# A nanobody against a helical face of an archaeal recombinase domain-containing protein

This site on an archaeal recombinase domain-containing protein mixes aromatic side chains with charged ones. A binder must cover the rings while leaving nearby charges paired or exposed to water.

Target sequence: MPLARWNVTSSVSKLGWLYTFDRYGWDVDEDNNFVENEKEQYWIEYIKVRHHENGISISQIARELNTWGVPTKRGKKWSHKQVSRILKTIH

Starting nanobody: QVQLAESGGGLVQPGGSLRLSCSASGGDFDFIPMGWYRQAPGKQRELVASIYSFRRSYTNYADSVKGRFTISRDNVEKRVYLEMNNLKPEDTAVYYCNAKDGDGSYWGQGTQVTVSS

Structure prediction before any mutation:
């Protein structure tokens, strides 16, 4: 059976939080409150400082994070697109 | 390129303490992840502790050392420390300092820790 009805961001209110569950830097606690993910917040700050203050390219940052074994929110590798998204997003 | 030098190893009785030190030169010390690994004879090198310390920090520990070992970092002196308490014979190994910088991984020469009665 397809899972299409469970793979939509417009589902029930509890599943509406799925959009924010996927947000790097944040978790949801047992009471459905957003809480900071401390390790991910570290890497957000690293990415922003290295790029904006130290002039390190987006591609080099992605390579560093992958070499160091730092996963994305979904447990995947960092790409230019994923690093760029961190730089554009208010966290 | 990062160069690392460990010190502080030695022979200690079970239950004793040692403090390892690693000096770093080269690289961008403020941004590089650093850690301690160990290798016992005939075994693979294993992570003991790592520290990521920039504006905020976090640490990781192997389960076997949690609560007994503490990693810390001094960005002014460019040093990383491993405070080892309640040492056990199983902690006997060569301890290596590690730093990652860009695509590279850099190691010190190692310092021997021997826990024996």
């Amino acid at each position: 059976m397809p899972l299409a009805r469970w793979n939509v961001t417009s589902s029930v209110s509890k599943l509406g939080w799925l959009y924010t569950f996927d947000r790097y830097g944040w978790d949801v606690d047992e009471d459905n409150n957003f809480v900071e993910n401390e390790k991910e917040q570290y890497w957000i700050e690293y990415i922003k400082v290295r790029h904006h203050e130290n002039g390190i390219s987006i591609s080099q940052i992605a390579r560093e994070l992958n070499t160091w074994g730092v996963p994305t929110k979904r447990g995947k590798k960092w790409s230019h697109k994923q690093v760029s998204r961190i730089l554009k997003t208010i966290h | 390129q990062v160069q690392l030098a460990e010190s502080g190893g030695g022979l200690v009785q079970p239950g004793g303490s040692l403090r390892l030190s690693c000096s770093a030169s080269g690289g961008d010390f403020d941004f590089i992840p650093m850690g301690w690994y160990r290798q016992a004879p005939g075994k693979q090198r294993e992570l003991v502790a790592s520290i990521y310390s920039f504006r905020r920090s976090y640490t990781n520990y192997a389960d076997s050392v949690k609560g007994r070992f503490t990693i810390s970092r001094d960005n002014v002196e460019k040093r990383v420390y491993l405070e080892m308490n309640n040492l056990k014979p199983e902690d006997t190994a060569v301890y290596y300092c590690n730093a990652k910088d860009g695509d590279g991984s850099y190691w010190g020469q190692g310092t021997q820790v021997t826990v024996s009665s």

All structures and outcomes here are computed predictions, untested by experiment. Numbering is sequential along each chain, without an antibody scheme.

Initially, the binder's CDR2 loop covers target Tyr42 and Trp43, CDR1 reaches target Tyr46, Arg50 and Trp68, and CDR3 also meets Trp68. Each mutant is made from and compared with the working design, the best so far.

## CDR3 and CDR1 around target Trp68

Relative to the starting design, G102T is predicted to favor complex formation. Binder Gly102 makes a backbone hydrogen bond to target Trp68; threonine bonds to target Thr67 instead and packs against Glu64. Binder Phe31 also gains contact with target Trp68. The added packing may explain the gain, and G102T is carried forward.

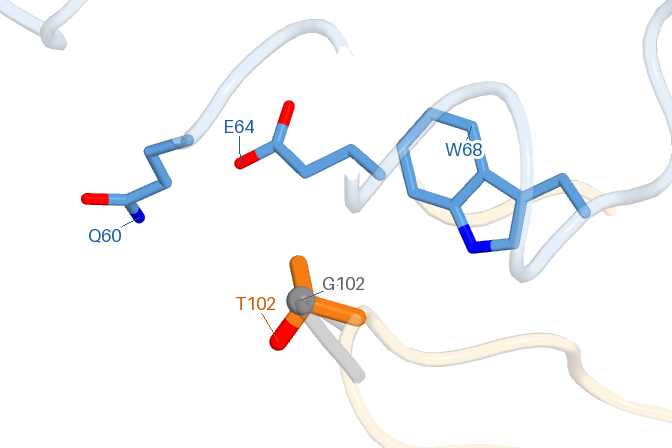
G102T near target Gln60, Glu64 and Trp68, with the old residue gray, the new orange and the target's residues blue. Dashes in these pictures mark polar contacts in a single prediction; a bond that most other predictions lack is treated as absent in the text.

Predicted binding under F31W is impaired. Both rings lie against target Tyr46, Arg50 and Trp68, but binder Arg56 loses target Gln41, and binder Asp101 loses its backbone hydrogen bond to Trp68. The larger ring may shift the binder in this setting, and Phe31 stays.

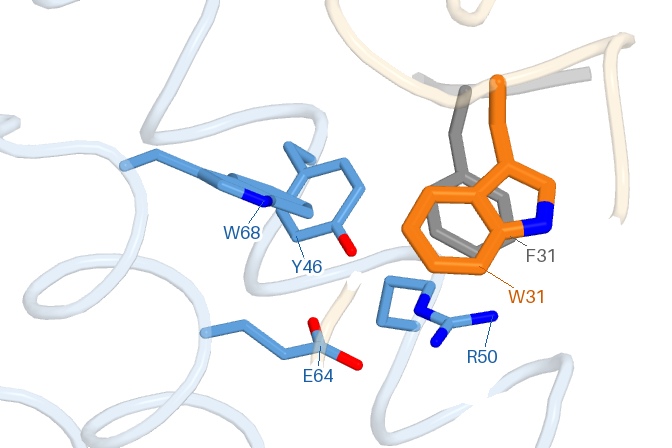
F31W with target Tyr46, Arg50 and Trp68.

## CDR2 and its neighboring loops

Together, Y52R, R56T and D101S are expected to weaken the complex greatly. In the working design, Tyr52 covers target Tyr42 and Trp43, Arg56 forms a salt bridge with target Glu45, and Asp101 bonds to target Trp68. The mutant cannot be placed reliably, so lost ring packing and charge pairing are only plausible causes.

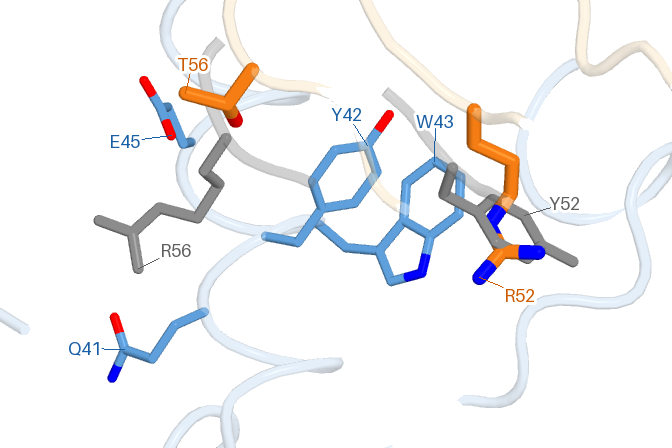
Y52R and R56T with target Tyr42, Trp43 and Glu45.

Relative to the working design, S57D with D101E seems to strongly disfavor the modelled complex. Binder Ser57 grazes target Glu38 and Tyr42, so an aspartate might be repelled by Glu38. D101E lengthens the acid beside target Trp68. The new geometry is uncertain, and neither replacement is isolated.

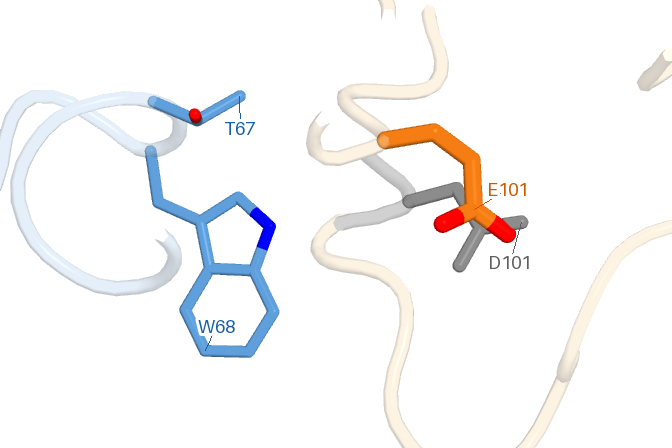
D101E with target Thr67 and Trp68.

Computed binding under Y52M, R55K and T102L is severely impaired. The mutant gives up a ring against target Tyr42 and Trp43, an arginine paired with target Glu53, and the threonine against target Glu64. What their more flexible successors touch is unresolved.

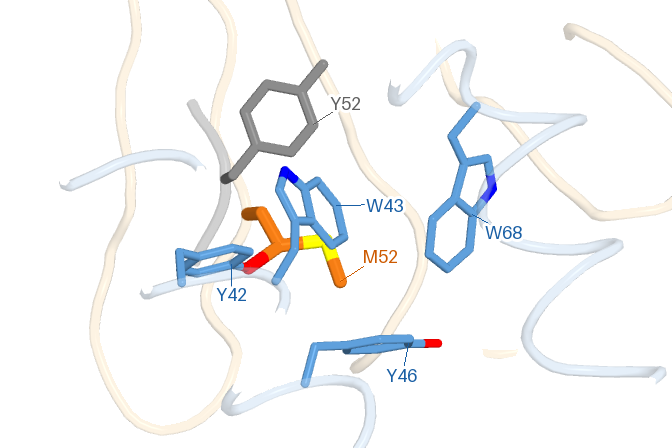
Y52M with target Tyr42, Trp43 and Tyr46.

F31W with Y52F is expected to weaken the complex. One replacement enlarges the ring facing target Tyr46 and Arg50; the other removes the hydroxyl from the ring on target Tyr42 and Trp43. No dependable structure emerges to explain the decline.

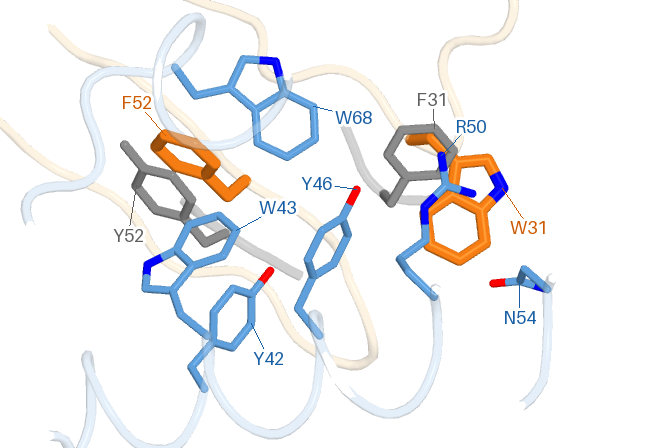
F31W and Y52F with target Tyr42, Trp43, Tyr46 and Arg50.

Against the working design, P33F, R56T and Y58N are predicted to strongly disfavor complex formation. Beforehand, binder Pro33 touches target Trp68, binder Arg56 pairs with target Glu45, and binder Tyr58 spans target Glu38, Lys39, Tyr42 and Trp43. Shortening the latter two side chains may strip away much of this, though the new contacts are unknown.

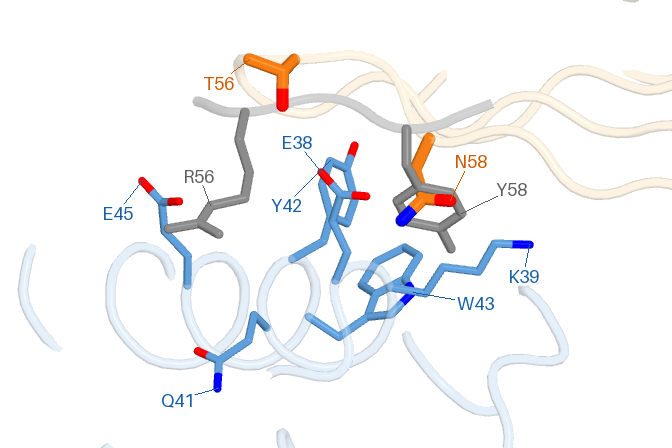
Y58N and R56T with target Lys39, Tyr42, Trp43 and Glu45.

Modelled binding under F31W and Y52W is impaired. The original rings already rest on target Tyr46 and Tyr42, respectively. Two bulky indoles might crowd this helix, but their placement is too uncertain to tell.

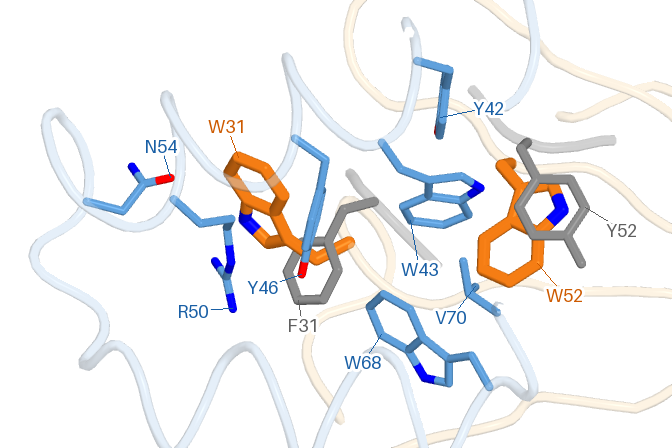
F31W and Y52W with target Tyr42, Tyr46 and Trp68.

## Polar contacts at target Trp68 and Glu45

D101Y is expected to weaken the complex. Binder Asp101 makes a backbone hydrogen bond to target Trp68, whereas tyrosine only brushes that residue. A side chain can thus affect a backbone contact, perhaps by reshaping its loop.

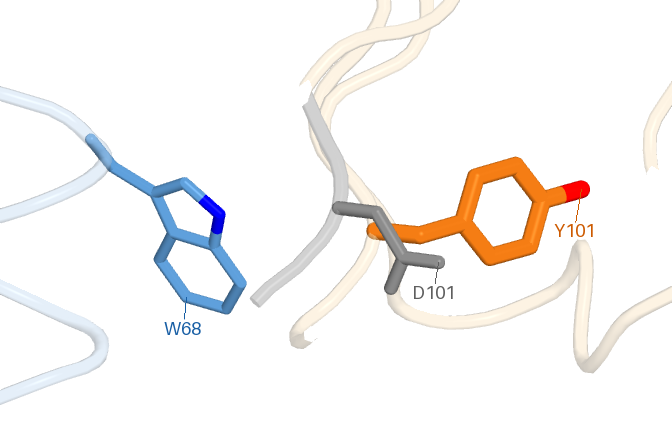
D101Y beside target Trp68.

Relative to the working design, R56Y with D101V seems to disfavor the computed complex. Tyrosine cannot reproduce the salt bridge to target Glu45, and branched valine might disturb the backbone near target Trp68, although the mutant's arrangement is unclear. The working design still carries only G102T.

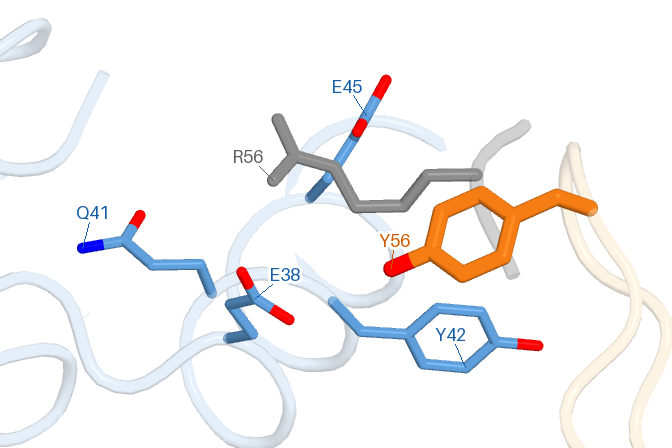
R56Y with target Gln41, Tyr42 and Glu45.

## The target's aromatic patch

Predicted binding under F31W, P33Y and Y52F is improved. Binder Pro33 touches only target Trp68, while tyrosine also reaches Trp43. Binder Phe52 keeps target Tyr42 and Trp43, adding Tyr46, Trp68 and a backbone hydrogen bond to Tyr42. Binder Trp31 retains target Tyr46 and Arg50 but leaves Trp68.

Because F31W with Y52F fares worse without it, P33Y makes the difference in this combination, probably by completing a cluster of interlocking rings. All three replacements enter the working design.

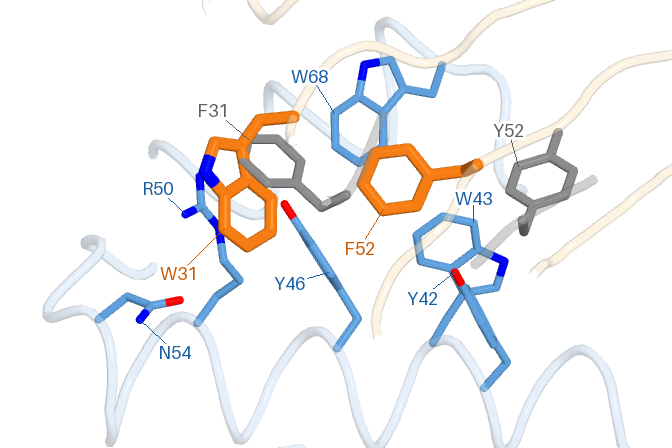
Y52F and F31W with target Tyr42, Trp43, Tyr46 and Trp68.

F54L with Y58R is expected to weaken the complex greatly. Binder Phe54 lies over target Glu45, Tyr46 and Val49, and binder Tyr58 over target Lys39, Tyr42 and Trp43. The mutant has no trustworthy placement; losing both flat surfaces is a likely cause.

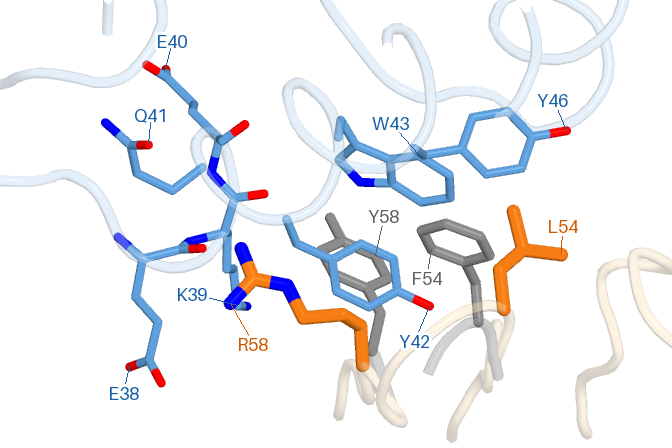
Y58R and F54L, laid onto the earlier design's pose, with target Lys39, Tyr42 and Tyr46.

Compared with the working design, F52Y, F54G and Y58F are predicted to strongly disfavor complex formation. They restore a hydroxyl amid the target's rings, delete the side chain covering target Val49, and remove a hydroxyl near target Trp43. Glycine may leave a gap and loosen CDR2, but no reliable model confirms this.

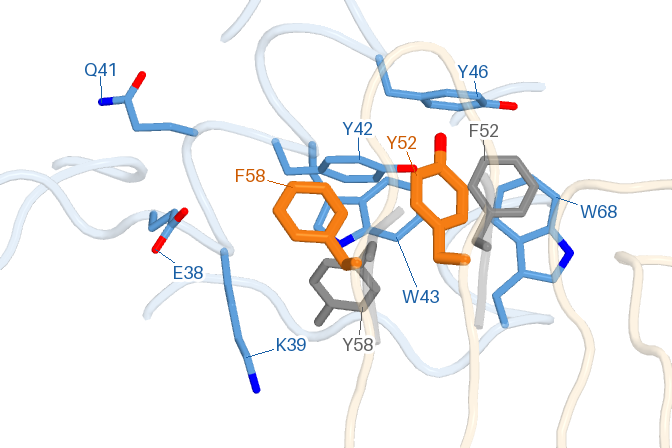
F52Y and Y58F, superimposed on the earlier pose, with target Lys39, Tyr42 and Trp43.

Computed binding under W31Y, F52L and D101G is severely impaired. The side chains facing target Arg50 and the aromatic patch shrink, and glycine may relax the backbone that bonds to target Trp68. With the new contacts undetermined, these effects remain conjectural.

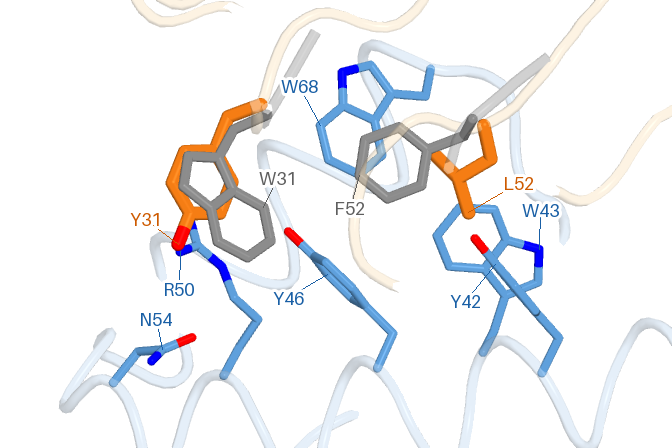
F52L and W31Y, overlaid on the earlier pose, with target Tyr42, Tyr46 and Arg50.

W31F with F54V is expected to weaken the complex sharply. Binder Trp31 and Phe54 both contact target Tyr46, so smaller side chains could uncover it. The mutant's orientation is uncertain, and both original residues stay.

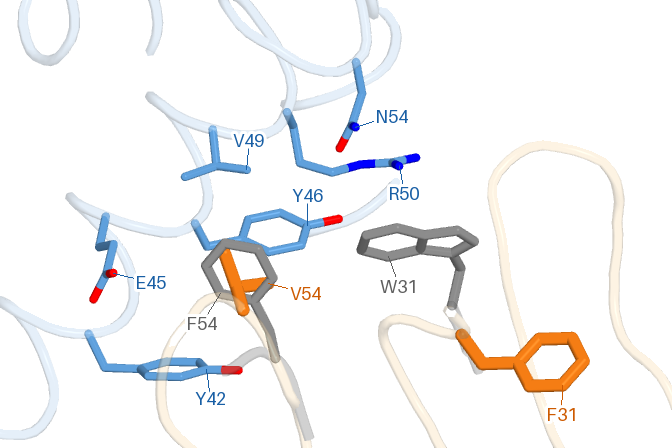
F54V and W31F with target Tyr46, Val49 and Arg50.

Relative to the working design, Y33S seems to strongly disfavor the modelled complex. Tyrosine contacts target Trp43 and Trp68, whereas serine holds no lasting contact. Binder Trp31 also loses target Tyr46 and Arg50, and binder Phe52 loses Tyr46. This single replacement suggests that Tyr33 helps seat the neighboring rings.

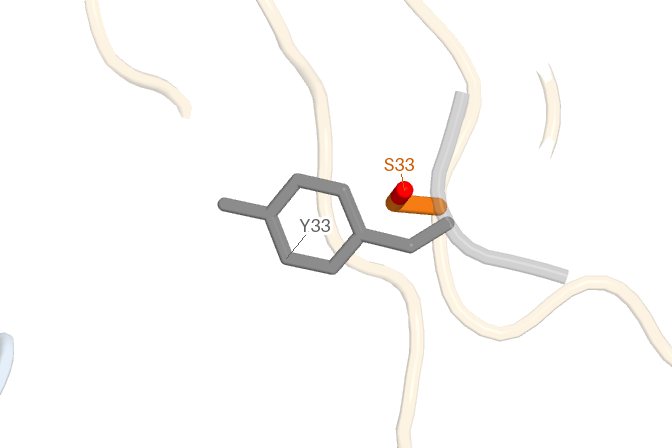
Y33S, with the old binder laid onto the new pose and no target residue close enough to draw.

## The center and margins of the interface

Predicted binding under F52V, T59Y and D103Y is greatly impaired. Binder Val52 keeps target Tyr42 and Trp43 but loses Tyr46 and Trp68, and binder Trp31 and Tyr33 also lose packing. Binder position 59 gives up a glancing contact with target Lys39. Binder position 103, previously skimming target Thr67, now packs and hydrogen-bonds with Arg63. That peripheral gain apparently cannot offset the central losses.

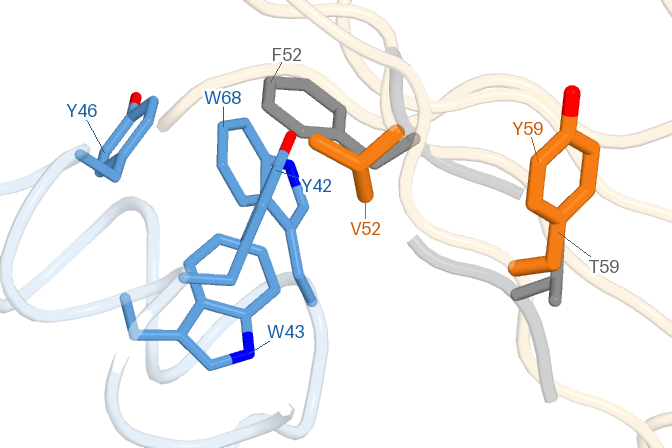
F52V and T59Y with target Tyr42, Trp43, Tyr46 and Trp68.

I32L with D101E is expected to strengthen the complex. Neither residue at binder position 32 touches the target steadily, and both acids at 101 make the backbone hydrogen bond to target Trp68, so the contacts do not explain the gain. The earlier decline involving D101E may reflect S57D or the different background. Both replacements are kept.

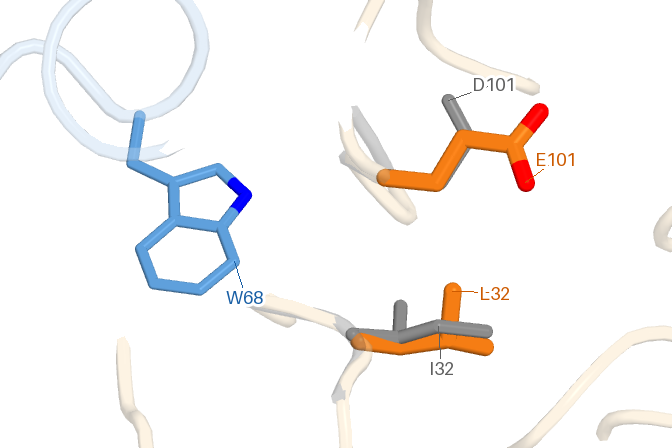
D101E and I32L with target Trp68.

## What the target wants from a binder

The best design carries F31W, I32L, P33Y, Y52F, D101E and G102T. Its predicted binding is far better than that of the start, and its interface is modelled with confidence.

Final sequence: QVQLAESGGGLVQPGGSLRLSCSASGGDFDWLYMGWYRQAPGKQRELVASIFSFRRSYTNYADSVKGRFTISRDNVEKRVYLEMNNLKPEDTAVYYCNAKETDGSYWGQGTQVTVSS

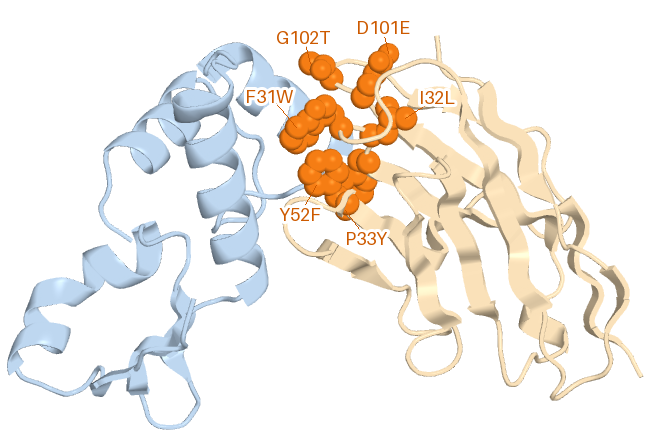
The final complex, with the target pale blue, the binder pale orange and side chains that differ from the start as orange spheres.

The predictions favor a fitted set of binder rings, Trp31, Tyr33, Phe52, Phe54 and Tyr58, over target Tyr42, Trp43, Tyr46 and Trp68. Tyr33 has the clearest individual support, and Trp31 and Phe52 are favored only in its company.

Around these rings, the favored design pairs charges: binder Arg55 and Arg56 with target Glu45, Arg55 also with target Glu53, and binder Asp103 with target Arg63. CDR3 keeps an acid at 101, threonine at 102, and backbone hydrogen bonds to target Thr67 and Trp68.

The predictions disfavor serine at binder position 33, tyrosine at 101, and combinations that remove CDR2 rings or Arg56, although those combinations do not separate individual effects. Overall, they favor choosing neighboring aromatic side chains together while preserving the polar contacts around them.